A methionine ringed by aromatic and other hydrophobic side chains marked the binding site on the target, a PapB/FocB family fimbrial expression transcriptional regulator from Escherichia coli. All structures and effects described here came from computational prediction, and binding was never measured.

Target sequence: MKRFWSTYVSSSSVILPGKMDKELFHKLIGISGIHSQKVVQALEDYCVNGYDRKQPCDRNNVSYSYFSVSLKKLQLLNKSVIDITSYYMRFLTSSAED

Starting 70-residue minibinder: SLEEKKERMLEKVRRGISAIRKALKALAAKLIESEEERERAFKLIDRIADLFSFLFKRQIEEMFEELEAQ

Co-folded model of the target and the binder:
Amino acid sequence: MKRFWSTYVSSSSVILPGKMDKELFHKLIGISGIHSQKVVQALEDYCVNGYDRKQPCDRNNVSYSYFSVSLKKLQLLNKSVIDITSYYMRFLTSSAED
Amino acid sequence: SLEEKKERMLEKVRRGISAIRKALKALAAKLIESEEERERAFKLIDRIADLFSFLFKRQIEEMFEELEAQ
């Protein structure tokens, strides 16, 4: 994407299908506590590859409710990471004057 | 120059994350007696540090690309 950060920030509370960078997705998963490979693949299909919810859940044998809980967890984590990063960028730009 | 400022910001991020990574691992080493649980904590600390390093780098690079375009 041409504007990684601005696009990432604008979707901070909701992960739209196909809008998440693959490398970022896997880094977030790595700290999320989500360990089920079925759920991780379903989330990747949705967040990174742009499938709707039905195909990832059916293909990976994941209940829609468990998928929704897991996606919510990932969305909350994603928002926290964006907020922290944005906050500290203000200090980096202020303190880099010299 | 803009390139010099960019490199200074990237270096500050590297040093800051390195310091936090070391401090958290030292704390985990004191608080967690189980070697297995301690190693899991170290891996988690590394993953968190890597995630923020990735994001800060991308944001700094994008910011300087925008400044160059002005």

The binder's second helix lay across the site, from target I31 to that methionine, M89, while its first helix reached target L92.

## Design 1

K12I, Q59L, E61D and M63Y gave a better predicted binder, which became the running best. Binder L59 exchanged target W5 for F4, Y8 and T85 while keeping M89, and binder Y63 exchanged target M89 for M1 and F4. This added nonpolar packing may have outweighed the loss of binder K12's hydrogen bonds to target S95, although no substitution was tested alone.

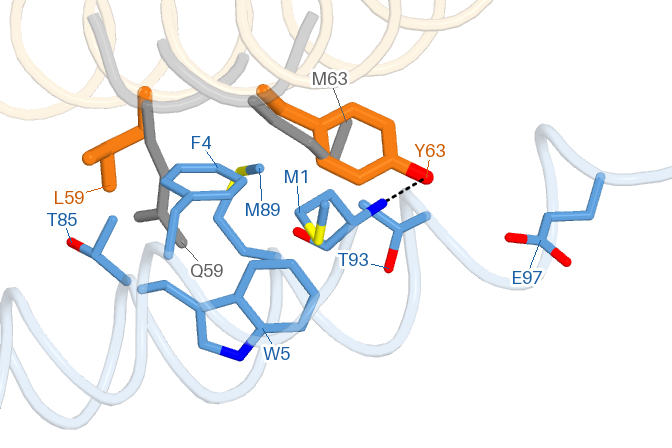
Q59L and M63Y near target F4, W5 and M89, with old side chains gray, new ones orange and target residues blue. Only one of the repeated predictions is pictured each time, with dashes for its possible hydrogen bonds; a bond that most other predictions lack is treated as absent in the text.

## Design 2

With F56S and Q70T, predicted binding was much weaker. Binder F56 had rested against target T85, Y88, M89 and L92, whereas the small, polar serine only grazed T85 and M89. Binder position 70 made no stable contact, so lost hydrophobic packing was the likelier cause.

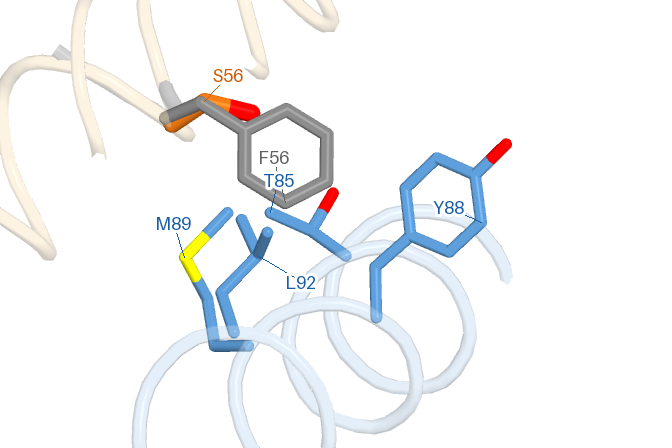
F56S beside target T85, Y88, M89 and L92.

## Design 3

R47I and Y63M produced a far poorer predicted binder, which could not be placed reliably on the target. Binder R47 had hydrogen-bonded to the backbone of target G30, and binder Y63 had covered target M1, F4 and T93. Disturbing both ends of the interface may have been responsible.

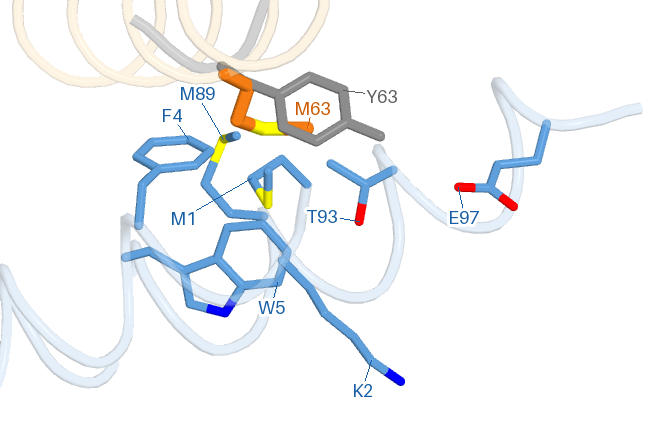
Y63M overlaid on the earlier pose, near target M1, F4 and T93.

## Design 4

Predicted binding fell sharply with L51E and L67Y, and no dependable binding orientation emerged. Binder L51 had sat among target K27, L28, I31 and V81, a largely nonpolar pocket where burying a carboxylate would probably be costly. Binder L67 had touched only target M1.

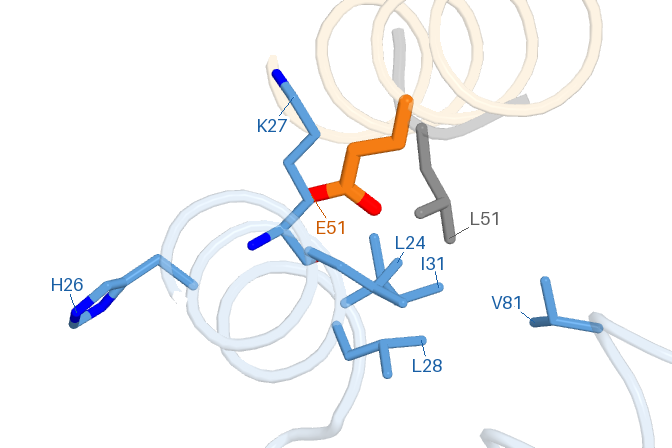
L51E overlaid on the earlier pose, among target K27, L28, I31 and V81.

## Design 5

Pairing F52L with F56A greatly weakened predicted binding. Binder position 52 moved from target V81 and I84 to T85, and position 56 retained only target M89. The smaller side chains probably left the central hydrophobic surface poorly covered.

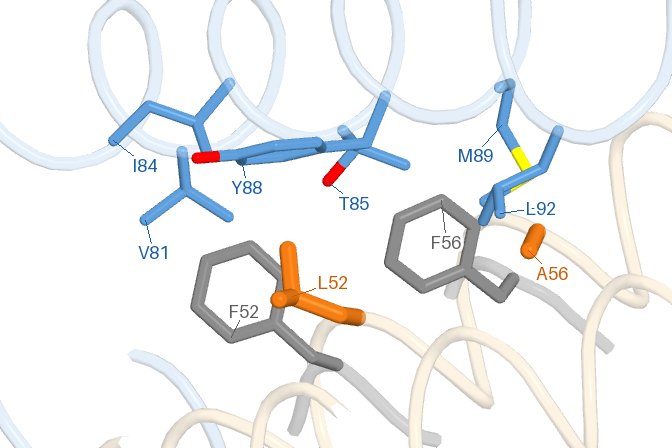
F56A and F52L near target V81, I84, Y88 and M89.

## Design 6

R47N, D61E, Y63F and E68A left predicted binding essentially unchanged and were not retained. Binder N47 preserved the hydrogen bond to the backbone of target G30, and binder F63 kept an aromatic ring against target M1 and T93. Both apparently served much as their predecessors had, while the other substitutions lay outside the interface.

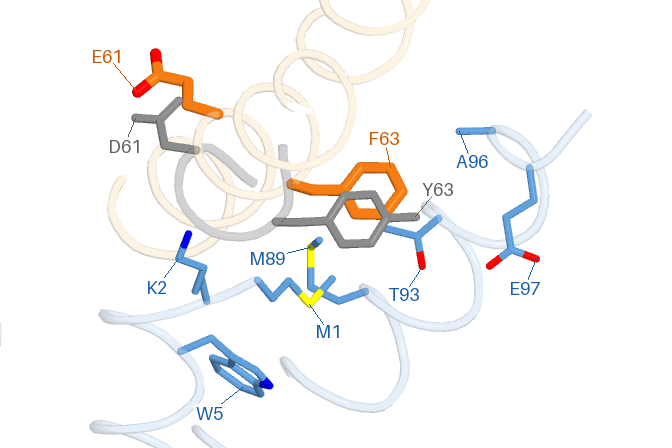
Y63F and D61E, with target M1, T93 and A96.

## Design 7

Predicted binding was stronger with R21E and E62K, and both entered the running best. Binder position 21 had no persistent contact, and position 62 loosened its packing on target F4, so direct contacts did not explain the gain. Elsewhere, binder D50 formed a salt bridge with target K27 and binder F52 reached target T85, though some packing on target Y8 and L92 was lost.

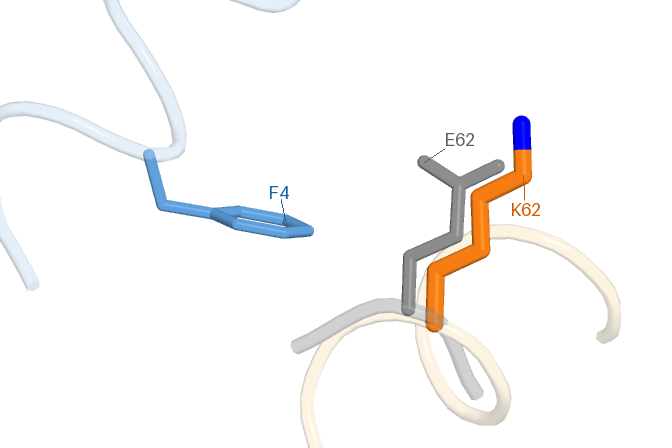
E62K beside target F4.

## Design 8

F54Y and Y63E made a poorer predicted binder. Binder Y54 added a hydrogen bond to target D21, but binder E63 only brushed target F4, W5 and T93, where tyrosine had packed. A charged side chain was presumably a poor match for that aromatic patch.

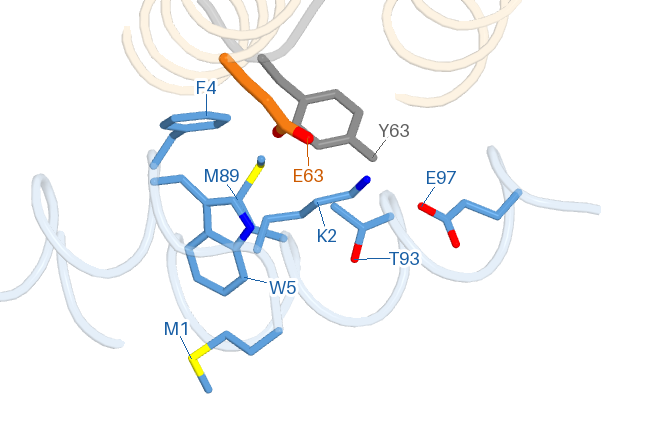
Y63E near target M1, F4, W5 and T93.

## Design 9

L51D and I60Y led to much weaker predicted binding, with no trustworthy arrangement of the complex. Aspartate, like glutamate earlier, would have brought charge against target L28, I31 and V81. Replacing binder I60, which had lain on target M89, may also have contributed.

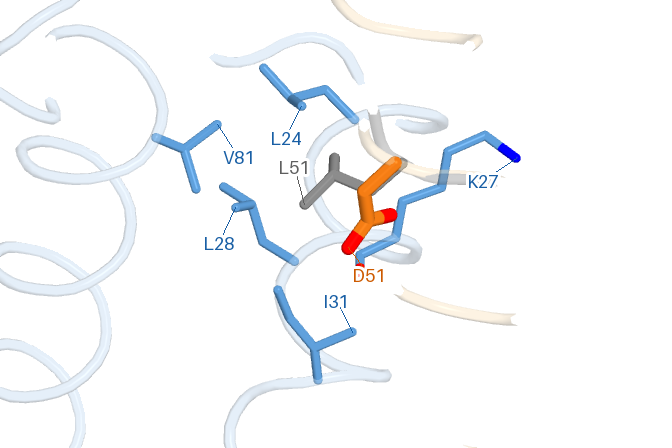
L51D overlaid on the earlier pose, among target L28, I31 and V81.

## Design 10

The design carrying L55S and I60W was a far poorer predicted binder. Binder S55 hydrogen-bonded to target T85 but gave up leucine's contact with target L24, while binder W60 extended from target M89 to T93. The new contacts apparently failed to offset lost nonpolar packing or added bulk.

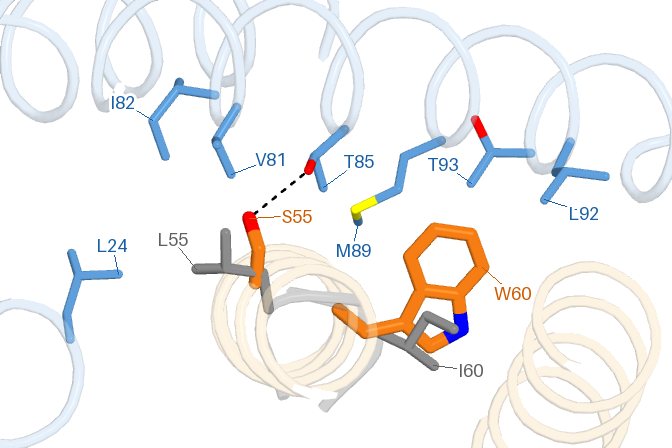
L55S and I60W near target L24, T85, M89 and T93.

## Design 11

After L44G and I60K, predicted binding dropped steeply. Glycine removed the side chain that had met target I31, lysine scarcely reached target M89, and binder R47 lost its hydrogen bond to target G30. Glycine may also have destabilized the helix.

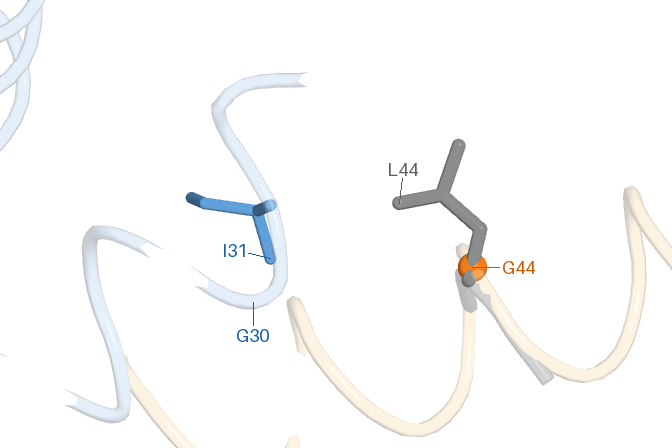
L44G beside target G30 and I31.

## Design 12

K30A and Y63M weakened predicted binding. Binder position 30 was outside the interface, and binder M63 met the same target residues as tyrosine had: M1, F4, W5 and T93. A ring may have fitted this patch better than a flexible chain. The milder loss than in design 3 suggested that R47I had mattered there, though the backgrounds differed.

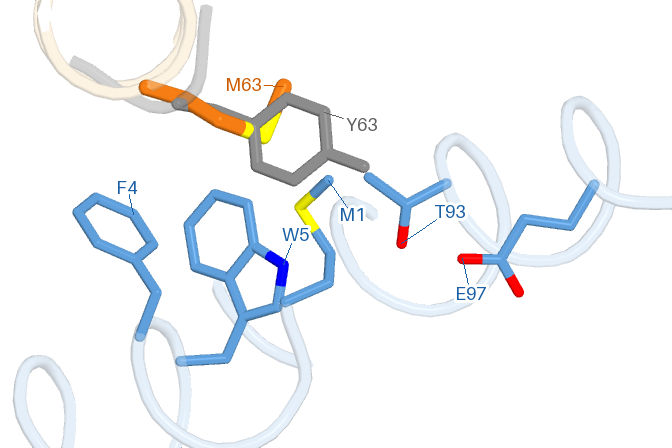
Y63M near target M1, F4, W5 and T93.

## Design 13

L51W with L59Y yielded a much poorer predicted binder whose position on the target was uncertain. Tryptophan may have been too large for the pocket at target L28, I31 and V81. Tyrosine could equally have crowded target W5, Y8 and M89, where binder L59 had fitted.

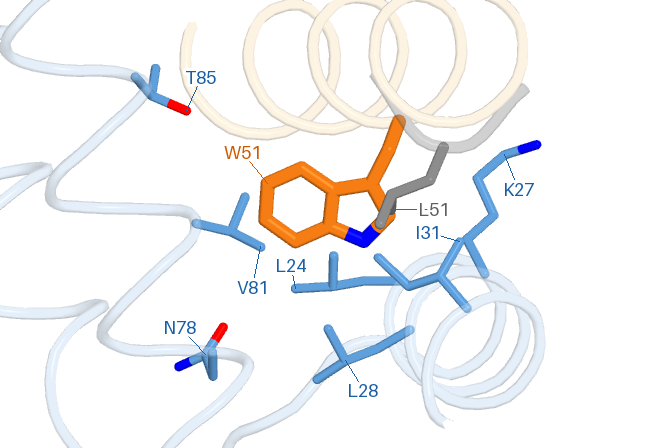
L51W among target K27, L28, I31 and V81.

## Design 14

Predicted binding was far weaker with F56Y and Y63E. Binder Y56 hydrogen-bonded to the backbone of target T85 and traded target Y88 for L92, while binder E63 kept only target W5. The loss exceeded that of design 8, which shared Y63E, suggesting that a hydroxyl was unwelcome at binder position 56.

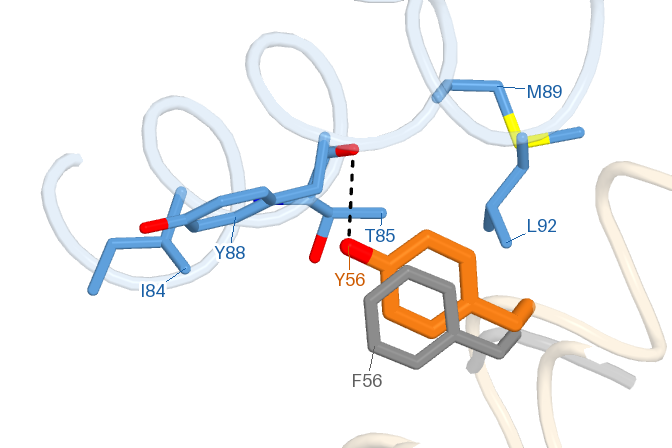
F56Y beside target T85, Y88, M89 and L92.

## Design 15

Together, I48V, D50H, R58Q and L67M made a poorer predicted binder. The salt bridges from binder D50 and R58 to target K27 and D21, respectively, disappeared, plausibly accounting for part of the decline. Binder V48 still met target I31, but binder M67 only skimmed target M1.

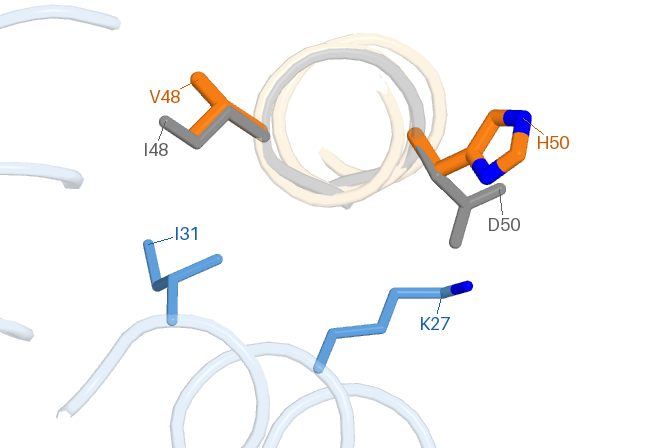
I48V and D50H beside target K27 and I31.

## Design 16

V13A, L27R, F54Y and K62E resulted in weaker predicted binding. Binder Y54 again hydrogen-bonded to target D21 without an overall gain, and the other substituted positions made little or no contact. Binder F52 and L55 both lost their packing on target T85, but the cause remained unresolved.

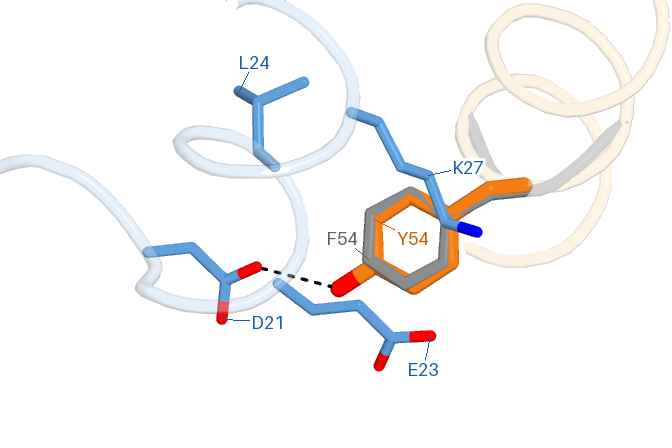
F54Y near target D21, E23, L24 and K27.

## Design 17

G16N and F56L strengthened predicted binding and were carried into the running best. Binder N16 hydrogen-bonded to target Y88, which glycine had not reached, and binder L56 preserved the packing on target T85, Y88 and M89. Binder I12 and V13 also settled against target L92 and Y88, respectively. Closer engagement of the first helix may explain the gain, though neither substitution was isolated.

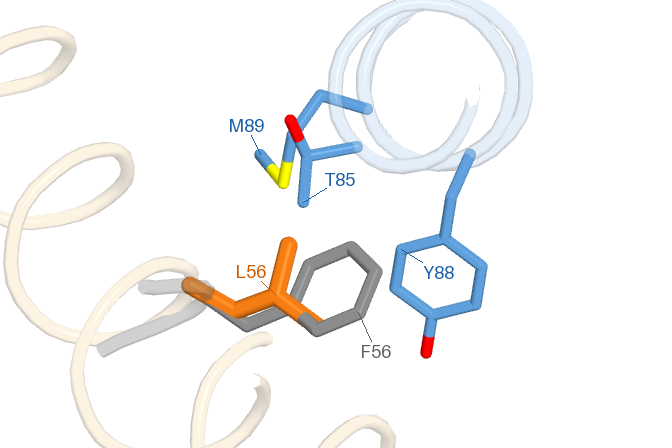
F56L beside target T85, Y88 and M89.

## Design 18

With L51R, L56H, L59F and E66Q, predicted binding was much weaker and the complex was poorly defined. The three binder leucines had covered hydrophobic surface stretching from target I31 through M89 to W5, and binder E66 had touched target M1 and F4. Added charge, polarity and bulk could each have disrupted this fit.

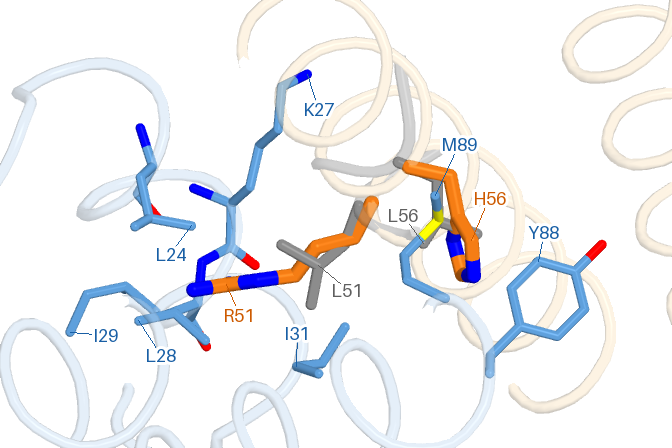
L51R and L56H overlaid on the earlier pose, near target L28, I31, Y88 and M89.

## Final design and site preferences

Design 17 was the best overall and a far better predicted binder than the start. It carried K12I, G16N, R21E, F56L, Q59L, E61D, E62K and M63Y.

Final sequence: SLEEKKERMLEIVRRNISAIEKALKALAAKLIESEEERERAFKLIDRIADLFSFLLKRLIDKYFEELEAQ

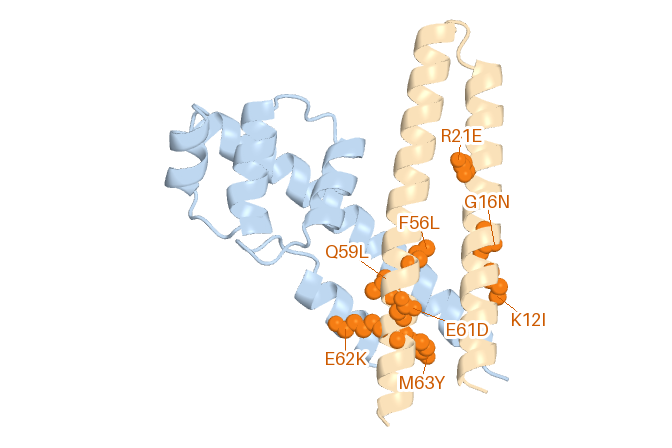
The final complex, with the target pale blue, the binder pale orange and side chains differing from the start as orange spheres.

Because substitutions were always combined, preferences at individual positions remained inferences. The predictions favored a continuous hydrophobic face on the binder's second helix, built from L44, I48, L51, F52, F54, L55, L56, L59 and I60. Leucine suited binder position 51, leucine or phenylalanine suited position 56, and an aromatic ring suited position 63 near the target's N terminus.

Around this face, they favored polar partners: binder N16 for target Y88, binder arginine or asparagine at position 47 for the backbone of target G30, and binder D50 and R58 for target K27 and D21. They disfavored charge or great bulk at binder position 51, glutamate at position 63, and very small or polar side chains within the hydrophobic face, even where these added a hydrogen bond.